# Mutating a nanobody against a TROVE domain-containing protein

The target, a TROVE domain-containing protein from Actinomycetota: MGVGRRLAAGPLTAEVWTALIPTMGYMALLRNLRNFDRAGVSDEVAATVAARLADPEQVARSRQLPMRFLSAYRAAPSLRWAWALERALDASLANVPSLPGRTLVLVDRSGSMFYSEVSGNSDLTRADAAALFGTAIALRAENADLVQFGSTAKPVELRAGESVLPVVRDRFGDLGGTNTVGALRRFYRRHDRVVIVTDEQHSGRTLPGKAVPRDVPVYTWNLAGYEFGHTEGRFTFGGLSDAAFGMVPLLEAGEREVWPF

The starting binder, a 113-residue nanobody: DVQLQASGGGSVQAGGSLRLSCVASQNDIEFYTMGWYRQVPGSQRERVALIGVSDTYYAGSVEGRFTISRDNAKNSIYLQMNNLKPEDSAVYYCRAYKFDIYWGQGTQVTVSS

Predicted starting complex, target first:
Amino acid sequence: MGVGRRLAAGPLTAEVWTALIPTMGYMALLRNLRNFDRAGVSDEVAATVAARLADPEQVARSRQLPMRFLSAYRAAPSLRWAWALERALDASLANVPSLPGRTLVLVDRSGSMFYSEVSGNSDLTRADAAALFGTAIALRAENADLVQFGSTAKPVELRAGESVLPVVRDRFGDLGGTNTVGALRRFYRRHDRVVIVTDEQHSGRTLPGKAVPRDVPVYTWNLAGYEFGHTEGRFTFGGLSDAAFGMVPLLEAGEREVWPF
Amino acid sequence: DVQLQASGGGSVQAGGSLRLSCVASQNDIEFYTMGWYRQVPGSQRERVALIGVSDTYYAGSVEGRFTISRDNAKNSIYLQMNNLKPEDSAVYYCRAYKFDIYWGQGTQVTVSS
């Protein structure tokens, strides 16, 4: 829970919130959906908030990326926000960089991914965050193969322009153990880069090994919170945030800072 | 929507056993991470046990004493609770998770010293 004046006081009334809402900016609205529900803000007023949240032009101006909207979707208890947040999430794909060439995206769906949250303030599991990140990159990429993996690996079929939440909700499973090398051996086919989202630490001895040519960059996001690491085109990032969507274009353009210390 | 019905709670002496059941309204629970949580008044709900496709998780306080299991044909999960202790007393809730979270209504477990 963040610190603020609302932590020390009872809830604002629905009438006070209703009076404030027209003056609130996009992010203030997005961050207060739970408070609107707790105060009992009317469905009529909520519909005006939802319409603003779903407006593609306001989503674009907010510069928010899909992860923000998934977090809000999970934090908001009321179904009256769900449709708007789903639309906002899809609209935010325009803010995700489009990767050129062919991208192989591996999303870890092993058991540990379901038992850990991304942050202490969220019901969002690492599995959900990984599925969103992988799907968003794959939908925006010029050409992508999206693969979920555990003890086995299965492709996730995508169509251009497809809505993100149904993919994340319905097309990913729980695949048990973790066999990243096996997934790479089955699905790497001359891609220009590989993106892996996992909570497992991979040593230089085991991953990606011989499964991916050394001149093909491999970007691994480890959701267990490890710091950035880099060895000869093998990049490892700790955590997953909105900024993560931009790292691949920066690294490939040579604009990323090498280990900043 | 998935609707969950939990049952099997009751009163038992310390050292005793209980078996909780949770039946889901949908037929395909094998694709969900299912689990049991518990809550005492005034506390946050805590994770007790989870069951996925091929693995299970147990809170340290119940490991070795509780066993979660799944019967996909009956759309059910179970929690076998052995060697019960007074601190296991709580309302127990089942949960289904795939992306959306569904909770059952609680079943009370009371363990007397």

The site combined the target's helical residues Y73, R74, G111, F114, Y115, D128, L165 and V168 to D170 with its loop residues E117, T125, D174 and G176. The binder's CDR2 lay against target Y115 and D174, with framework R47 reaching target E117, while CDR3 sat among target Y73, R74, D128 and R169. Numbering runs sequentially along each chain and follows no antibody scheme.

Every structure and effect described here was computed, not measured. Each candidate was built on the best design so far, the current lead, and compared with it.

## 1. G52->A

Binder G52, in CDR2, lightly brushed target Y115 and D174. The G52->A variant was predicted to bind less strongly and was dropped. It could not be placed reliably on the target. Glycine fits tight spaces and allows unusual backbone angles, and the added methyl group may have interfered with either.

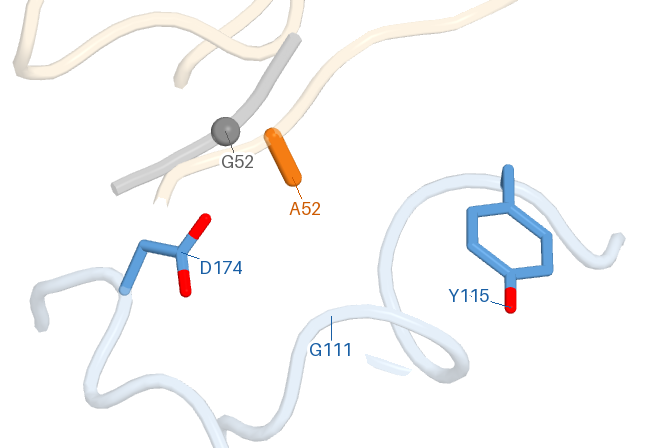
G52->A near target G111, Y115 and D174, with the old side chain gray, the new one orange and target residues blue. Throughout, dashed lines are the polar contacts of just the one model drawn; only those that persist from model to model count as bonds in the text.

## 2. L50->T + Y57->Q

Binder L50 and Y57, both in CDR2, rested against target Y115. Predicted affinity was compromised, and the starting design remained the current lead. The candidate's pose was uncertain. Both replacements were smaller and more polar, so they probably gave that tyrosine ring poorer cover, though their effects could not be separated.

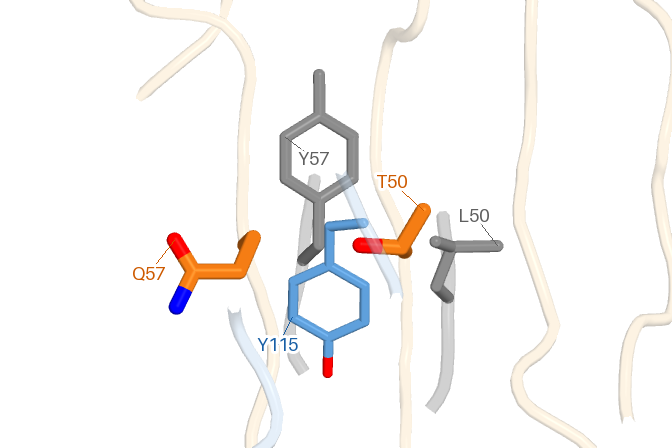
L50->T + Y57->Q beside target Y115.

## 3. D55->T

Binder D55, in CDR2, made a backbone hydrogen bond to target Y115. D55->T rendered the binder more potent in the prediction and was carried forward. Threonine kept that bond, added another to target Y115 and also packed against it. A neutral, partly nonpolar side chain plausibly suited a spot between an aromatic ring and the acidic target D174 better than a carboxylate did.

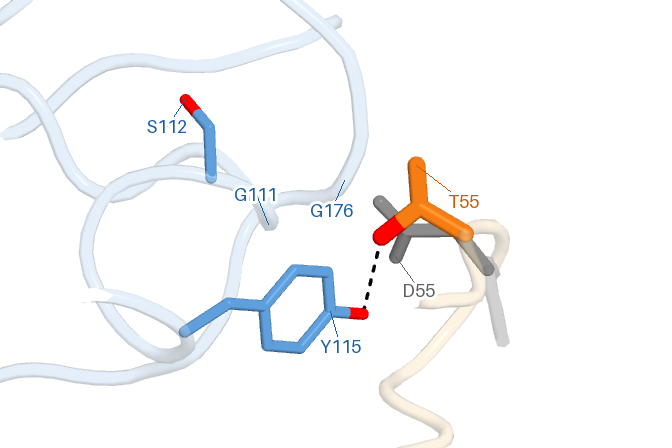
D55->T with target G111, S112, Y115 and G176.

## 4. T33->F + S54->L

Binder T33, in CDR1, lay against target F114 and Y115, while binder S54, in CDR2, grazed target G176 and G177. Given both mutations, the binder was expected to bind far worse, and neither was kept. No dependable pose emerged. Each put a bulky hydrophobe in place of a small polar residue, so crowding at either position could have been responsible.

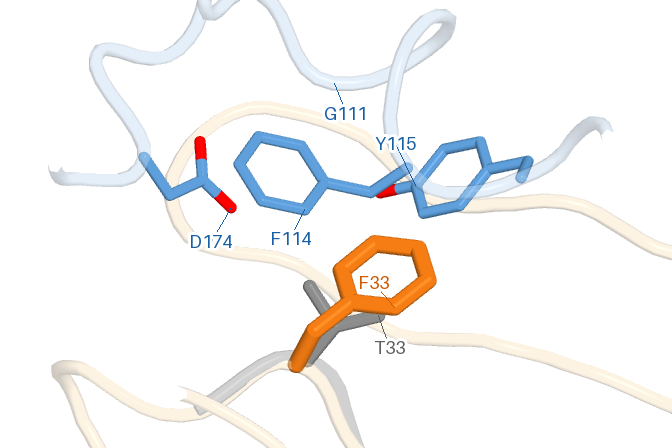
T33->F, with the variant laid onto the earlier design's pose, near target G111, F114, Y115 and D174.

## 5. S54->V

Here binder S54, with its light contact to target G176 and G177, was changed alone. The variant was predicted to bind less strongly, leaving the current lead in place. Its position on the target was unresolved. Valine is branched and lacks a hydroxyl, which suggested that this glycine-rich target loop preferred a small, polar neighbor.

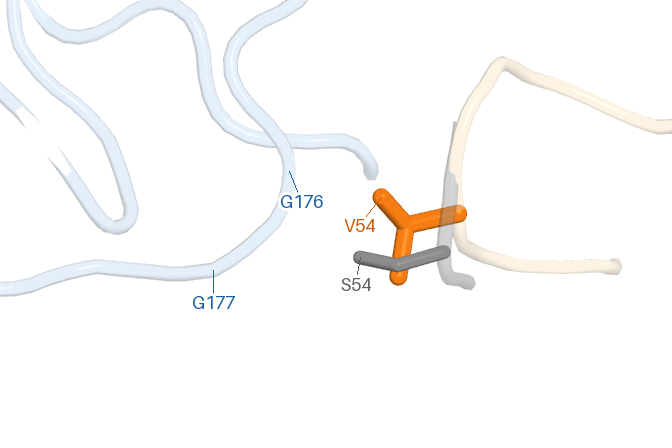
S54->V beside target G176 and G177.

## 6. V53->K + T55->W

Binder V53, in CDR2, touched target D174 and made a backbone hydrogen bond to it, while binder T55 held target Y115. Computed affinity improved, and the pair became part of the current lead.

Binder K53 repeated valine's contacts without forming a salt bridge. Binder W55 gave up the hydrogen bonds to target Y115 but spread across target G111, F114, Y115 and D174, hydrogen bonding to the last. Meanwhile, binder T33 lost its packing against the two target rings, and binder G52 lost a backbone bond to target Y115. The broad indole surface was a plausible source of the gain, but lysine's positive charge near an aspartate may also have helped.

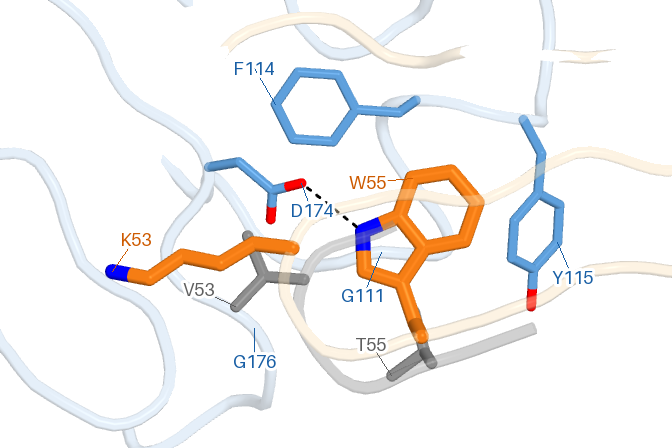
V53->K + T55->W with target G111, F114, Y115, D174 and G176.

## 7. Y97->Q

Binder Y97, in CDR3, hydrogen bonded to target R74, T125 and D128 and leaned on T125. Y97->Q left the binder about as potent as before in the prediction, and tyrosine was retained. Glutamine only skimmed those residues and target D123. The contacts did not explain why so little changed, but the tyrosine's hydrogen bonds may have been worth less than they looked.

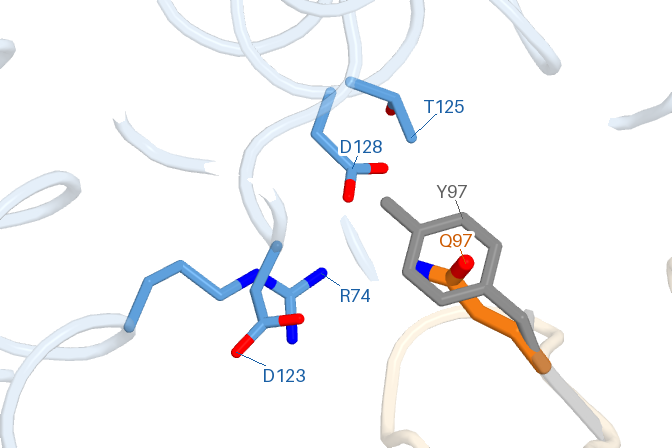
Y97->Q among target R74, D123, T125 and D128.

## 8. F99->V

Binder F99, in CDR3, sat among target L70, Y73, D128, L165, V168 and R169, with a backbone hydrogen bond to target R74. With F99->V, the binder was expected to bind better, and this became the current lead.

Valine kept the backbone bond and the contacts with target Y73, V168 and R169. Elsewhere, binder K98 now packed against target R169, and binder S54 hydrogen bonded to target D174. Binder Y97 gained packing with target R74 while losing its bond to target T125. The phenyl ring may have been too large for this pocket, with a compact hydrophobe letting the neighboring residues settle closer.

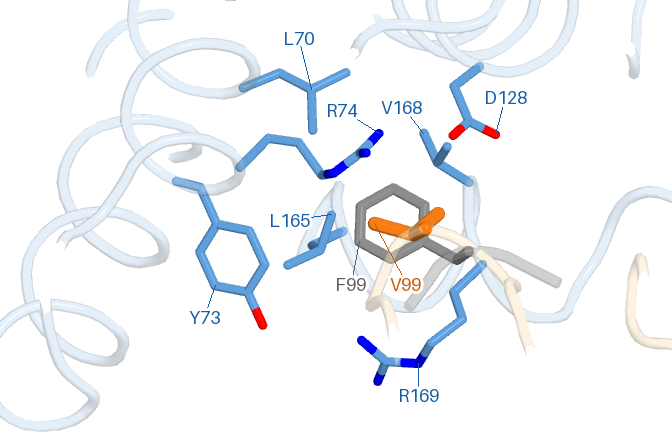
F99->V among target L70, Y73, R74, D128, L165, V168 and R169.

## 9. W55->I + V99->D

Binder W55 covered target G111, F114 and Y115 and bonded to target D174, while binder V99 occupied the pocket at target Y73, V168 and R169. The variant was predicted to bind far less strongly and was discarded. It had no trustworthy pose. Isoleucine removed a flat aromatic surface, and aspartate brought charge to a partly hydrophobic pocket near target D128. Either or both could have caused the loss.

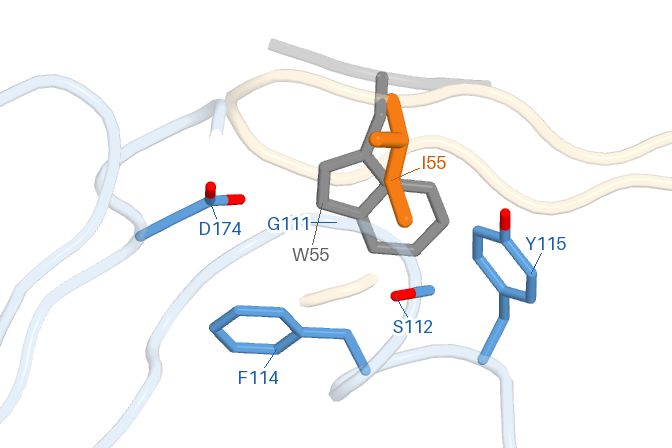
W55->I, with the variant laid onto the earlier design's pose, near target G111, S112, F114, Y115 and D174.

## 10. W55->F + I101->Q

Binder W55 still lay over target G111, F114 and Y115 with its bond to D174, and binder I101, in CDR3, rested on target R74. Predicted affinity improved, and both mutations were carried forward.

Binder F55 packed against all four of tryptophan's partners without the hydrogen bond, while binder Q101 only grazed target R74. Binder S54 gained a backbone bond to target D174 and a bond to the backbone of target G176. Binder R95 came close to target R74, a potentially repulsive pairing. The smaller ring may have let CDR2 seat better, or glutamine may have suited the polar edge of the site; neither was tested alone.

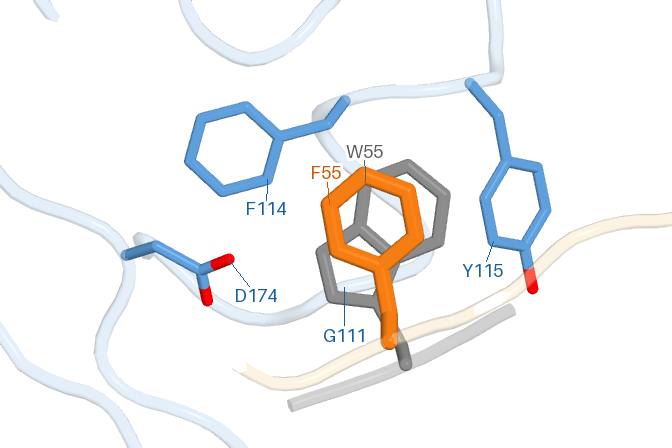
W55->F against target G111, F114, Y115 and D174.

## 11. S54->Q + Y57->D

Binder S54 was now hydrogen bonded to target D174 and G176, and binder Y57 still flanked target Y115. These mutations rendered the binder far less potent in the prediction and were not kept. The complex could not be modelled with confidence. Glutamine was probably too long to reproduce serine's bonds, and aspartate replaced ring packing with a charge, but the share of each was unknown.

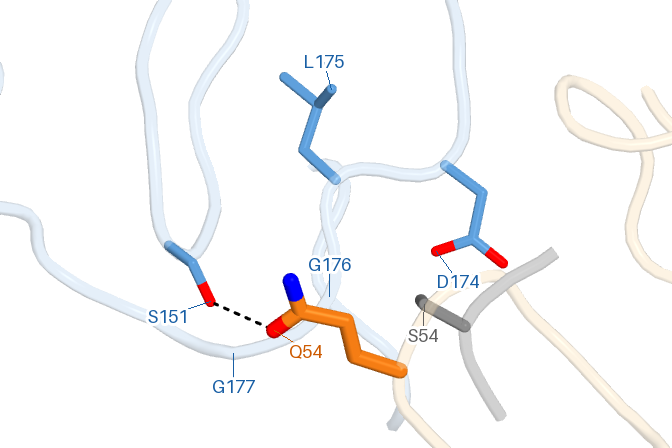
S54->Q near target S151, D174, L175, G176 and G177.

## 12. L50->I

Binder L50 sat against target Y115. Given L50->I, the binder was expected to bind worse, so leucine stayed. Isoleucine made only marginal contact with that ring, and binder V99 lost its packing with target Y73. Since the two side chains are isomers, shape was the likely issue: isoleucine, like the threonine tried earlier, branches close to the backbone.

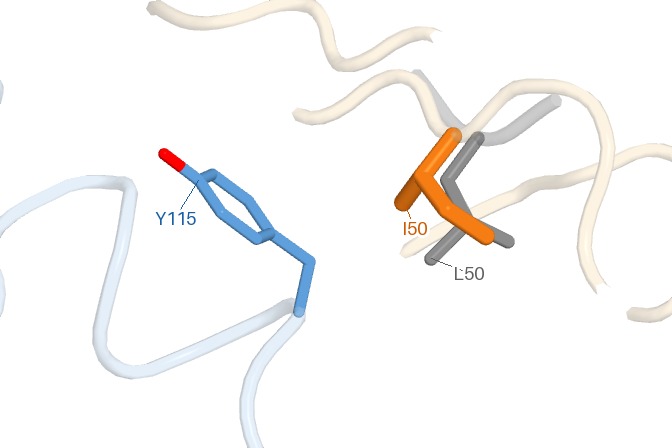
L50->I beside target Y115.

## 13. Y57->L

Binder Y57 also lay against target Y115. The Y57->L variant was predicted to bind less strongly and was set aside. Leucine still reached that ring, but the salt bridge from binder R47 to target E117 disappeared. So did the bond from binder S54 to target G176 and the packing of binder F55 with target D174. The tyrosine may have helped orient this whole face of the binder, consistent with the earlier candidates that replaced it.

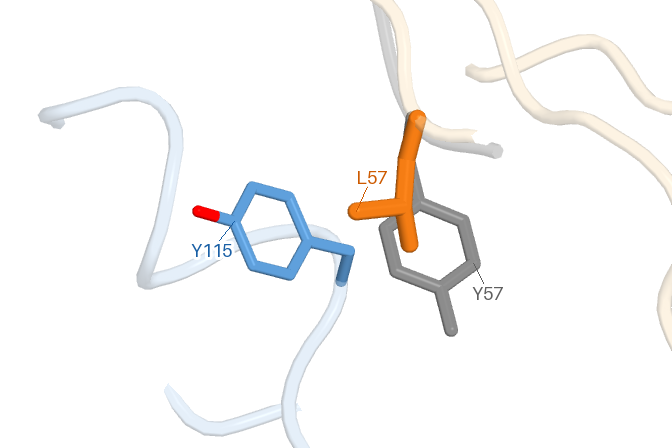
Y57->L beside target Y115.

## 14. D100->T

Binder D100, in CDR3, formed a salt bridge with target R169 and both touched and hydrogen bonded to target Y73. Computed affinity was compromised, and the current lead was unchanged. Threonine kept only a faint contact with target Y73. Losing the charge pair and the hydrogen bond together probably accounted for the decline.

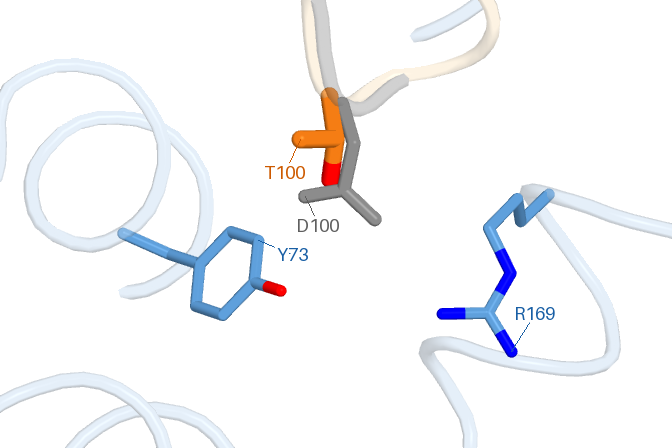
D100->T with target Y73 and R169.

## 15. K98->L + D100->T

Binder K98, in CDR3, lay along target R169 and formed a salt bridge with target D170, complementing the bridge from binder D100 to target R169. The pair rendered the binder far less potent in the prediction and was rejected. No reliable pose was found. The loss exceeded that from D100->T alone, suggesting that the lysine mattered too, at least once the neighboring salt bridge was gone.

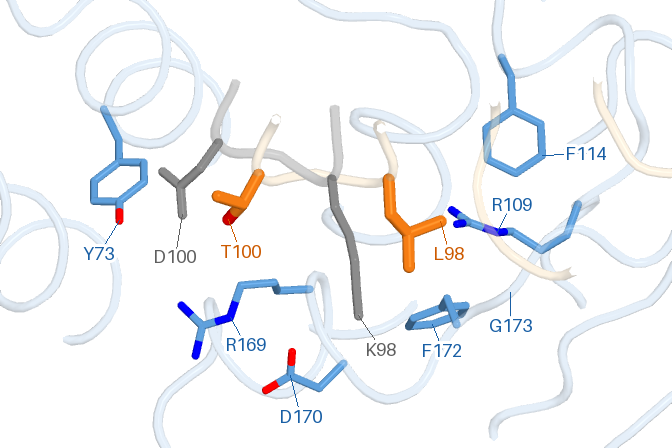
K98->L + D100->T near target Y73, R109, F114, R169 and D170.

## 16. T33->N + D100->N

Binder T33 by now only brushed target F114, while binder D100 held target Y73 and R169. With both changed to asparagine, the binder was expected to bind far worse, and the current lead stood.

Binder N100 preserved the contacts with target Y73 but lacked the salt bridge. Binder N33 skimmed target F114 and D174, and binder S54 lost hydrogen bonds to target D174 and G176. The missing charge fitted the D100->T result, but N33 may also have disturbed CDR2, so the loss could not be assigned to one mutation.

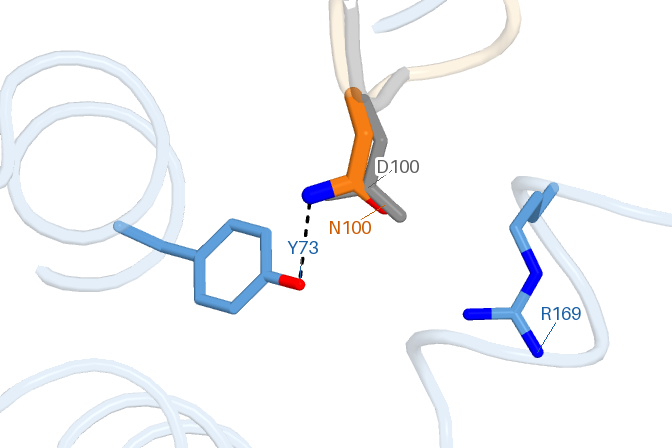
D100->N with target Y73 and R169.

## The resulting design

The best design overall was candidate 10, which differed from the start by V53->K + D55->F + F99->V + I101->Q. It was predicted to bind far better than the starting nanobody, with a confidently modelled interface.

Its sequence: DVQLQASGGGSVQAGGSLRLSCVASQNDIEFYTMGWYRQVPGSQRERVALIGKSFTYYAGSVEGRFTISRDNAKNSIYLQMNNLKPEDSAVYYCRAYKVDQYWGQGTQVTVSS

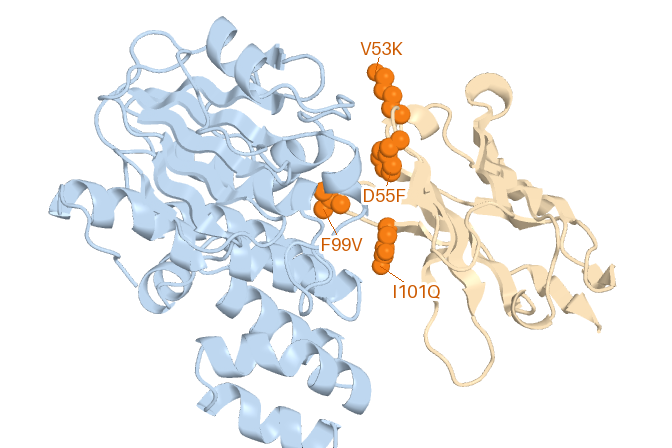
The final complex, with the target pale blue, the binder pale orange and side chains that differ from the start as orange spheres.

## What this target wants from a binder

Around target F114 and Y115, the predictions favored a snug hydrophobic surface: leucine at binder position 50, an aromatic ring at 55 and tyrosine at 57, with binder R47 bridging to target E117. Beside target D174 and G176, they favored small residues, glycine at binder position 52 and serine at 54.

In CDR3, they favored a compact hydrophobe at 99, flanked by binder K98 and D100 pairing with target D170 and R169, respectively. Binder position 97 tolerated glutamine despite losing its hydrogen bonds. Binder K53 and Q101 arrived only alongside other mutations, so their own value remained uncertain.

The predictions argued against enlarging binder positions 52 or 54, reshaping 50 or 57, and removing the CDR3 salt bridges. Changes at binder position 33 and a charge at 99 also fared badly, though they were tested only in pairs.